The surface that the binder covers on this target, a DUF493 domain-containing protein from Bacteroidota, is made of β-strands, the loops beside them and neighboring helices. It mixes hydrophobic side chains with many lysines and arginines. The binder is a 63-residue minibinder with two helices and a short tail. All structures and binding effects described here are computer predictions, not measurements.

Target sequence: MRATFGWPVLIFGLSQAQPSMTPQDDAKREQLRAQLNDTHTWPCVFKFKFIMPSKPENEATLRAIFGQQATFQIRDSKKGSYRAVTVDEKVEGPDDIFARYEAAATIPGILSL

Starting design: DPRSSFLRIKQEFLDRADEFFDKADEGGLEEIKKELQRFLRSIAPSTPPFFRFFREQLLEVIE

Predicted structure:
Amino acid sequence: MRATFGWPVLIFGLSQAQPSMTPQDDAKREQLRAQLNDTHTWPCVFKFKFIMPSKPENEATLRAIFGQQATFQIRDSKKGSYRAVTVDEKVEGPDDIFARYEAAATIPGILSL
Amino acid sequence: DPRSSFLRIKQEFLDRADEFFDKADEGGLEEIKKELQRFLRSIAPSTPPFFRFFREQLLEVIE
Repeated sequence: MRATFGWPVLIFGLSQAQPSMTPQDDAKREQLRAQLNDTHTWPCVFKFKFIMPSKPENEATLRAIFGQQATFQIRDSKKGSYRAVTVDEKVEGPDDIFARYEAAATIPGILSL
Repeated sequence: DPRSSFLRIKQEFLDRADEFFDKADEGGLEEIKKELQRFLRSIAPSTPPFFRFFREQLLEVIE
């Protein structure tokens, strides 16, 4: 059904009802930016977590989104159907965070946390 | 302090996702989503506005 869950739903309206940016999406994005600025000092290492089906193309796509200095920790589910990925990457501000979640949202079935 | 509250709740949210991930083979990602929704609904009103706002948007979309 939905390709993503979490922050990208808030930022980009990735539900089928809102495929493009609207004035409400702009307001939500600016509210999230303000909250991130209030709770972080930039630059900082930000922790991303994803849960997705265990397909090699999904991991390759995810790794291509982040810079070479990012660190990855991967766990496989007991039967290997799913993969939990933690990414720690230095970001310069909220736009870096938004860009990472937006790019990850292209992965079918991903949970972005 | 807003920063320490944010980091604490984010860590708890991620820890809960890890707990339910151990059951992903049985229930798939939908079970993880449901349990995270329950966690978000349980957050007290004193929770930083970012997570309250996030909860409201998520519950609206997923129901």

At the start, the binder's first helix runs from target T39 and H40, across the strands, to the loop around target K79. Its second helix meets target I51 and L111, the helix bearing target K28, and the target's N-terminal segment. Each mutant is made from, and compared with, the best design so far.

The mutant D18I/A24G is predicted to be a much weaker binder than the starting design. Binder D18 forms a salt bridge with target K49, and binder A24 rests on target Y82. The mutant cannot be placed reliably, so its contacts are unknown. Isoleucine cannot pair with a charge, and glycine tends to loosen a helix, so either edit could be responsible.

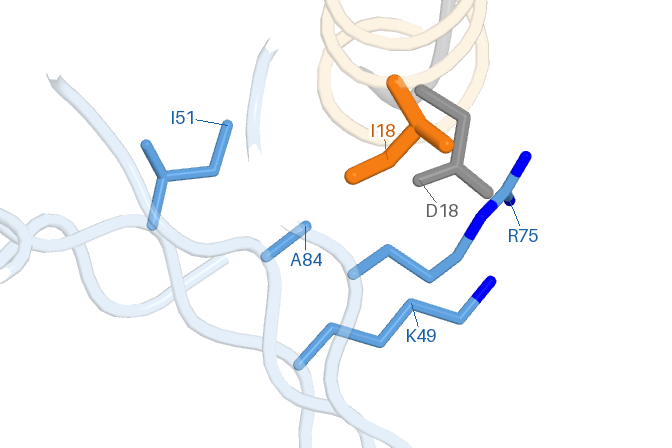
D18I beside target K49, I51, R75 and A84, with the old side chain gray, the new one orange and target residues blue. Throughout, dashed lines are the polar contacts of just the one model drawn; the text follows the consensus of the predictions, so the two can differ.

The computed effect of F21S/L58F is reduced binding. The ring of binder F21, in the first helix, lies against target I51, R75, D76, S77, Y82, R83 and A84, of which serine reaches only I51. In the second helix, F58 keeps the leucine's contact with target F5 and adds L10. Emptying the ring's broad site probably costs more than this addition returns.

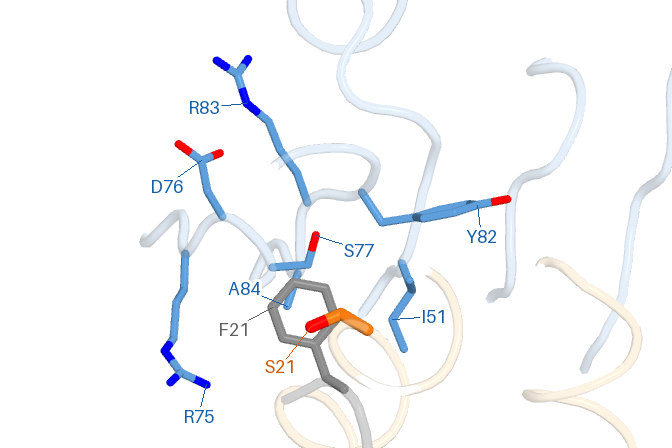
F21S with target I51, R75 to S77 and Y82 to A84.

Next to the starting design, I32V/F53Y is predicted to bind about equally well. Both edits fall in the second helix. The shorter V32 keeps target L111 but lets go of I51, while Y53 gives up target K28 and gains a hydrogen bond to Q31. These small changes may offset each other, and neither is kept.

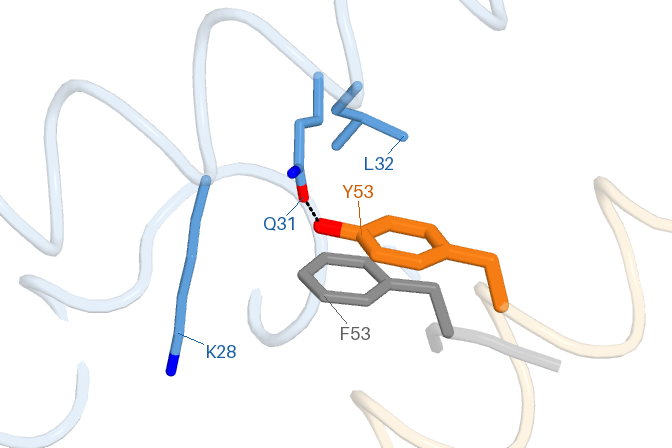
F53Y with target K28, Q31 and L32.

Under K10H/K33R, modelled affinity holds roughly steady. Binder K10 donates a hydrogen bond to the backbone of target K47, whereas histidine leans on target F46 instead. Binder R33 retains target L111 but loses F5, and the binder shifts. The lysine's hydrogen bond appears replaceable in this setting, and the starting design stays in place.

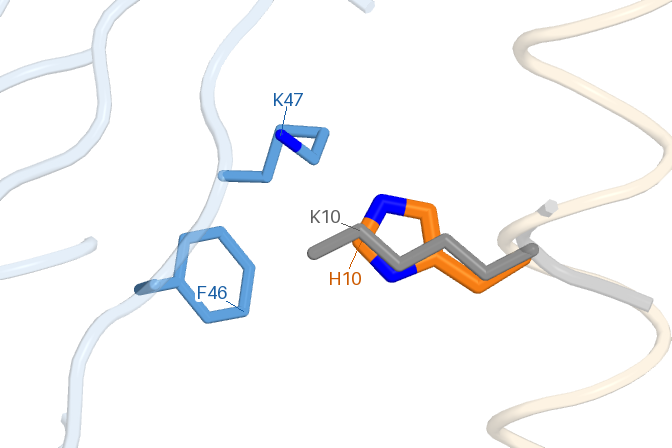
K10H with target F46 and K47.

L14K/I62L brings a large predicted loss in affinity. Binder L14, midway along the first helix, lies against target K47, K49 and L113. Lysine keeps L113 and bonds to the K47 backbone, but it loses K49, and binder K10 loses its own bond to that backbone. In the tail, L62 touches target F5 as isoleucine did. The likelier cause is a positive charge replacing a hydrophobic group between target lysines.

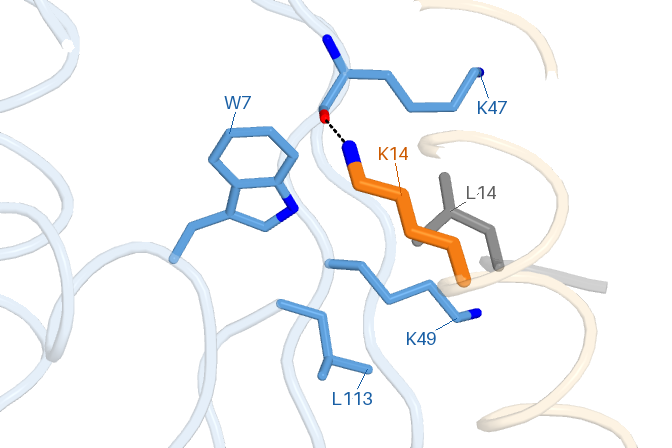
L14K with target W7, K47, K49 and L113.

P2K/R3H/L29I/R52E is predicted to be a stronger binder. Binder P2 only grazes target T39, but K2 forms a salt bridge with target D38. Binder H3 trades the arginine's packing on T39 for a hydrogen bond to its backbone and contact with target H40. Binder I29 covers target I51, Y82 and L111 as leucine did, and position 52 makes no lasting contact in either form. A better anchored N-terminus is a plausible explanation, though no edit is isolated. This becomes the best design so far, with all four edits carried forward.

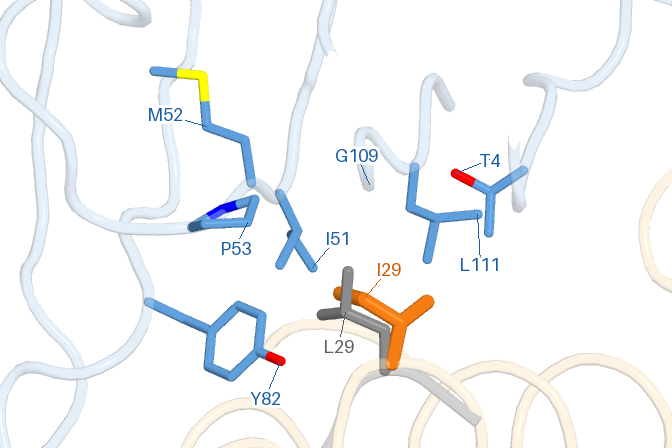
L29I with target I51, M52, P53, Y82 and L111.

With L14K/D22G, predicted binding is sharply reduced, and no dependable arrangement of the complex emerges. Lysine again displaces the leucine that covers target K47, K49 and L113. Glycine removes the side chain of binder D22, which here bonds to the backbone of target K78, and may also soften the first helix.

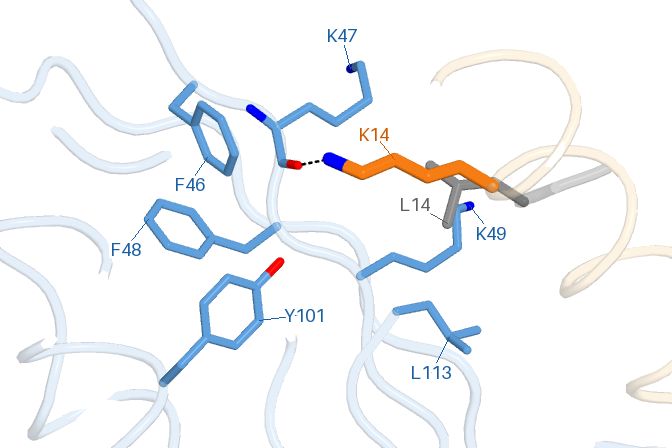
L14K with target F46 to K49, Y101 and L113.

Next to the best design so far, A17L/D22P/I29S is expected to bind far worse, and its position on the target is uncertain. Binder A17 only brushes target I51 and L113, and leucine may not fit there. Proline is likely to distort the helix at position 22, while serine strips the hydrophobic side chain that meets target I51, Y82 and L111. Their separate costs are unknown.

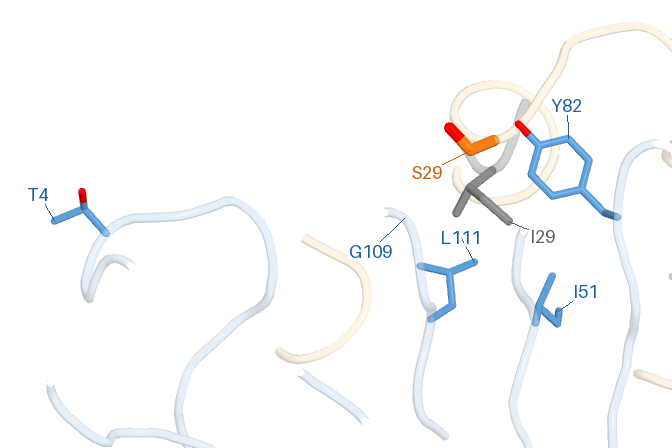
I29S with target I51, Y82, G109 and L111.

Under H3R/Q11E/I29M/V61I, computed affinity goes down. Binder R3 returns to packing on target T39, giving up the backbone hydrogen bond and H40. Binder E11 loses the glutamine's faint touch on target K47, M29 keeps the isoleucine's partners, and I61 meets target V9. Elsewhere, binder D22 lets go of target K78. The lost hydrogen bonds may explain the decline.

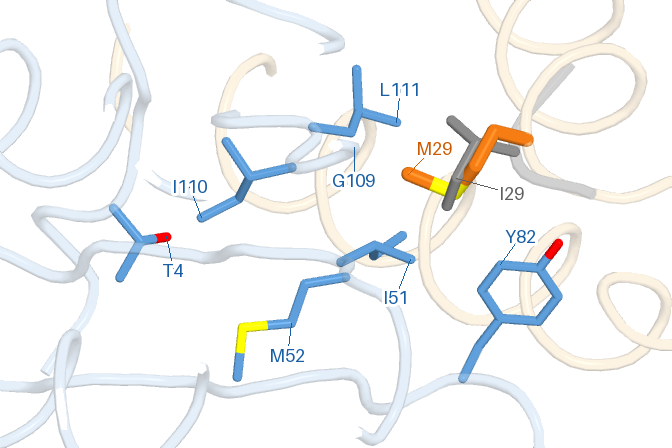
I29M with target I51, M52, Y82 and G109 to L111.

F6Q/D25N/E26I/E60L shows a steep loss in predicted affinity. Binder F6 contacts target W7, T39 and H40, but glutamine keeps only T39. Binder D25 accepts hydrogen bonds from target S77, S81 and the loop backbone at K78, K79 and S81, whereas asparagine scarcely reaches K79. The other edits erase salt bridges from binder E26 to target K79 and from binder E60 to target K28, and the binder shifts. A carboxylate seems well suited to this lysine-rich loop, although the losses cannot be separated.

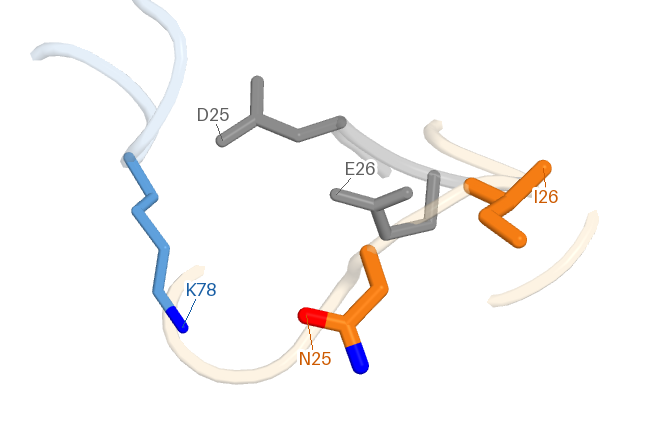
D25N and E26I near target K78, with the old binder laid onto the new pose.

F6Y/L14K/F21R is modelled as a much weaker binder, with no trustworthy pose. Tyrosine adds a hydroxyl to the ring that meets target W7, T39 and H40. The other edits replace hydrophobic side chains with positive ones, at position 14 beside target K47 and K49 and at position 21 beside target R75 and R83. Repulsion and lost packing probably combine.

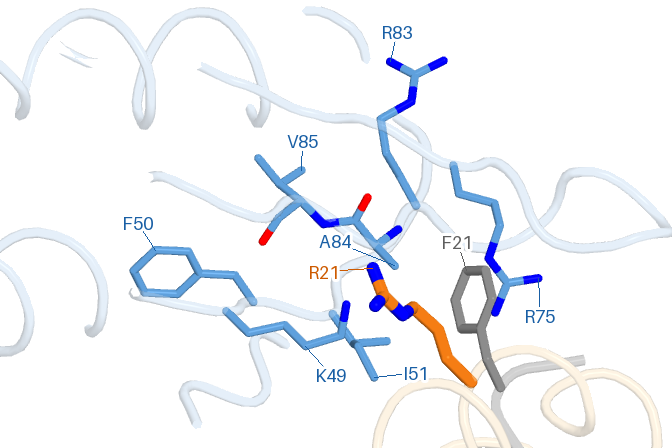
F21R with target K49, I51, R75, R83 and A84, the mutant laid onto the earlier design's pose.

The predicted effect of L14E/F21M is greatly reduced binding. Binder E14 forms a salt bridge with target K47 and still touches K49, but leaves L113. Binder M21 keeps the ring's partners apart from target Y82, and binder D18 loses a salt bridge with target R75. Both charges tried at position 14 accompany large losses, which suggests that hydrophobic cover matters more there than charge pairing. The missing ring may also contribute.

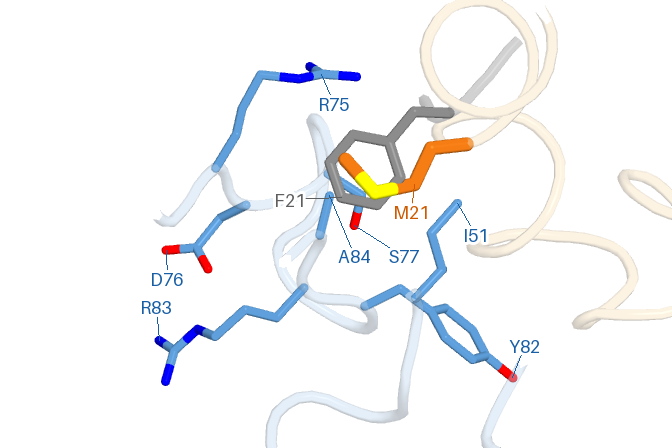
F21M with target I51, R75 to S77 and Y82 to A84.

Next to the best design so far, E56A/L59D/E60R is predicted to bind better. Near the end of the second helix, binder A56 and R60 just reach target L10, position 59 stays clear of the target, and the salt bridge from binder E60 to target K28 disappears. The binder shifts, bringing its P49 against target Q31 and Q35 and the backbone of its F50 into a hydrogen bond with Q35. The edited residues' own contacts do not explain the gain. All three edits are carried forward.

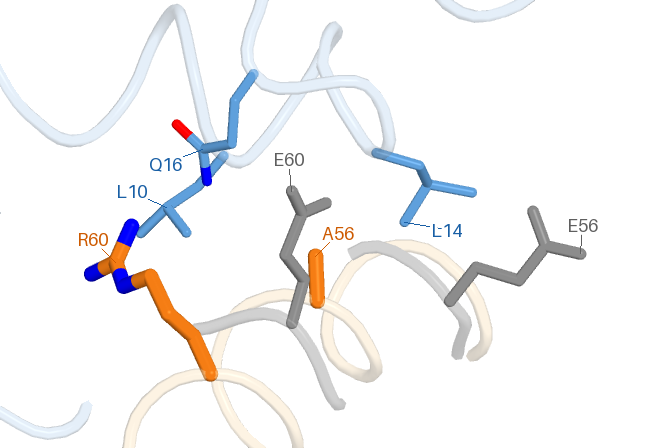
E60R and E56A near target L10, L14 and Q16, with the old binder laid onto the new pose.

Under F6Y/F54Y, modelled affinity falls. Binder Y6 keeps target T39 and H40, but binder Y54 retains only L113 from the phenylalanine's contacts with target W7, Y101 and L113. The pose moves as well. Neither hydroxyl gains a hydrogen bond to the target, so the added polarity may carry a cost with no return.

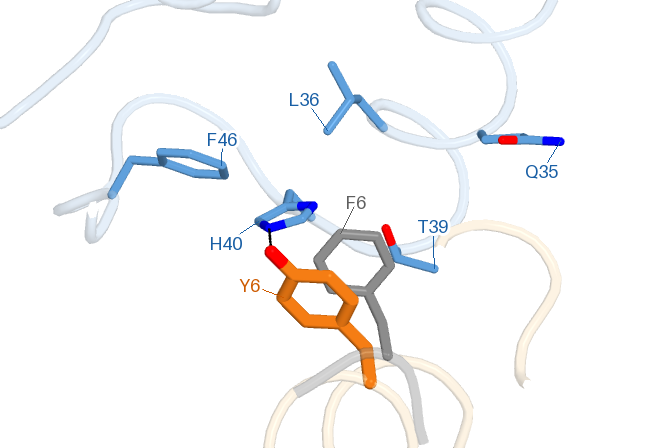
F6Y with target Q35, L36, T39, H40 and F46.

Q57I/E63Q gives a predicted gain in affinity. Binder Q57 touches target L111 and bonds to the S112 backbone, whereas isoleucine settles against target Y101 and L113. The terminal residue has no persistent contact before or after. The binder shifts again, and its F53 now meets target L36 and F46. Better hydrophobic packing along the second helix is a reasonable inference, and both edits are kept.

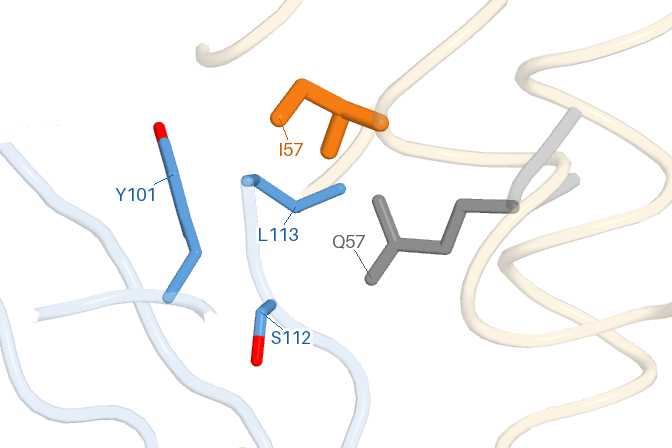
Q57I with target Y101, S112 and L113, the old binder laid onto the new pose.

K10Q/A24I is predicted to be a stronger binder than the best design so far. Binder Q10 preserves the hydrogen bond to the backbone of target K47 without setting a positive charge beside that lysine. Binder I24 offers target Y82 a larger hydrophobic group than alanine does. Binder F6 also gains target L36 and F46, while binder D22 releases target K78. Either edit may help, and both are carried forward.

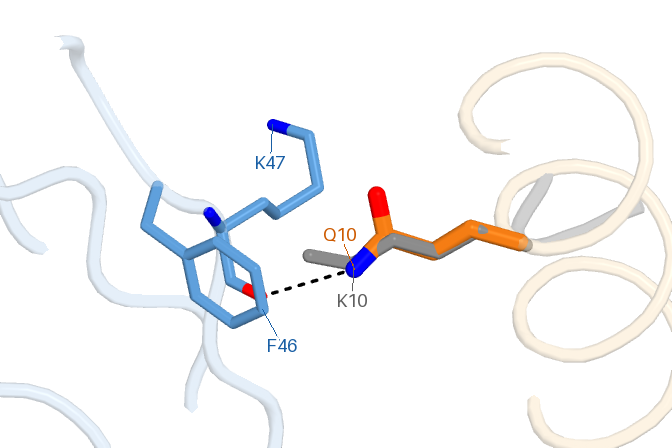
K10Q with target F46 and K47.

With F21L/P49R/F53I/R55E, computed binding is strongly reduced. Binder L21 holds only target S77 and Y82 of the ring's site, and binder I53 exchanges target F46 for Q35 while keeping L36. Binder R49, like the proline, makes only glancing contact. Binder E55 removes a positive charge near target K28, but the salt bridge from binder E52 to K28 is lost too. The loss of aromatic packing is the likeliest cause.

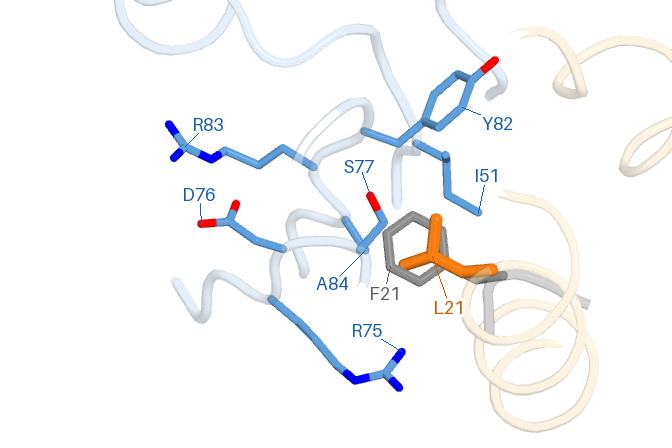
F21L with target I51, R75 to S77 and Y82 to A84.

Next to the best design so far, K2Y/H3L/I29L is expected to bind much worse. Binder Y2 keeps target T39 but loses the salt bridge to D38, and binder L3 keeps target H40 but loses T39. Binder L29 still covers target I51, Y82 and L111, yet misses M52 and P53, which isoleucine reaches in this pose. The result fits a role for both the polar N-terminus and the isoleucine, without distinguishing between them.

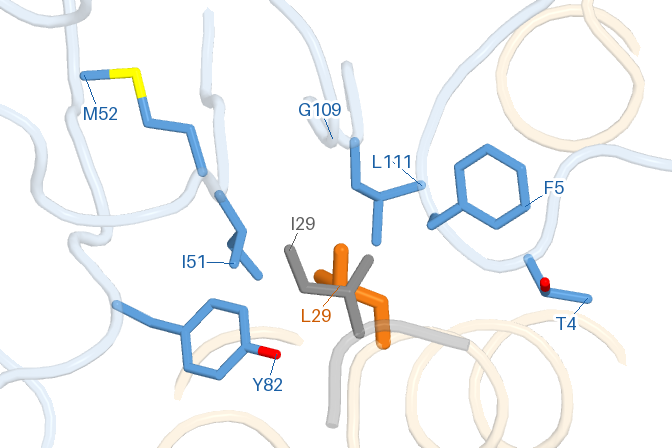
I29L with target I51, M52, Y82, G109 and L111.

The best design overall is the K10Q/A24I mutant, which differs from the start by P2K/R3H/K10Q/A24I/L29I/R52E/E56A/Q57I/L59D/E60R/E63Q. It is predicted to bind far better than the starting design, and its interface is modelled with confidence.

Final design: DKHSSFLRIQQEFLDRADEFFDKIDEGGIEEIKKELQRFLRSIAPSTPPFFEFFRAILDRVIQ

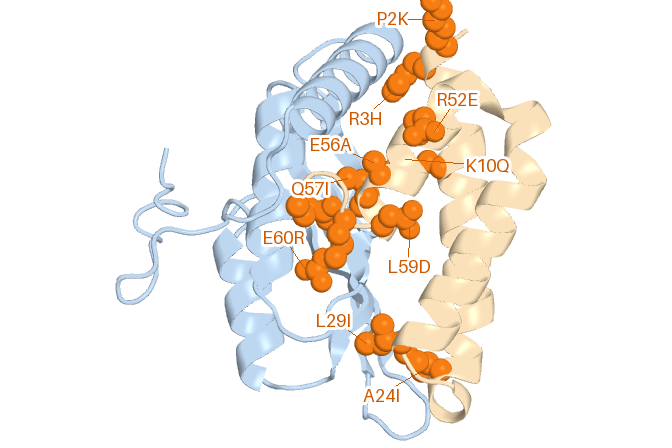
The whole final complex, with the target pale blue, the binder pale orange and side chains that differ from the start as orange spheres.

Since edits always come in groups, the preferences of single positions remain inferences. The predictions favor a hydrophobic core on the binder: phenylalanine at 21 in the site lined by target I51, R75 and Y82, leucine at 14 over target K47, K49 and L113, and isoleucine at 24 and 29 against target Y82. They also favor binder F6 and F53 on target L36 and F46, and binder I57 on target Y101 and L113.

Around that core, the predictions favor matched polar groups. Binder D18 and D22 pair with target R75, and D18 with K49 as well, while binder D25 holds the loop from target S77 to K79. Binder K2 pairs with target D38, H3 meets target T39 and H40, and Q10 bonds to the backbone of target K47. They weigh against either charge at binder position 14, a smaller, flexible or charged replacement for the ring at 21, added hydroxyls at 6 and 54, glycine or proline within the first helix, and removal of the acidic side chains that face the target's lysines and arginines.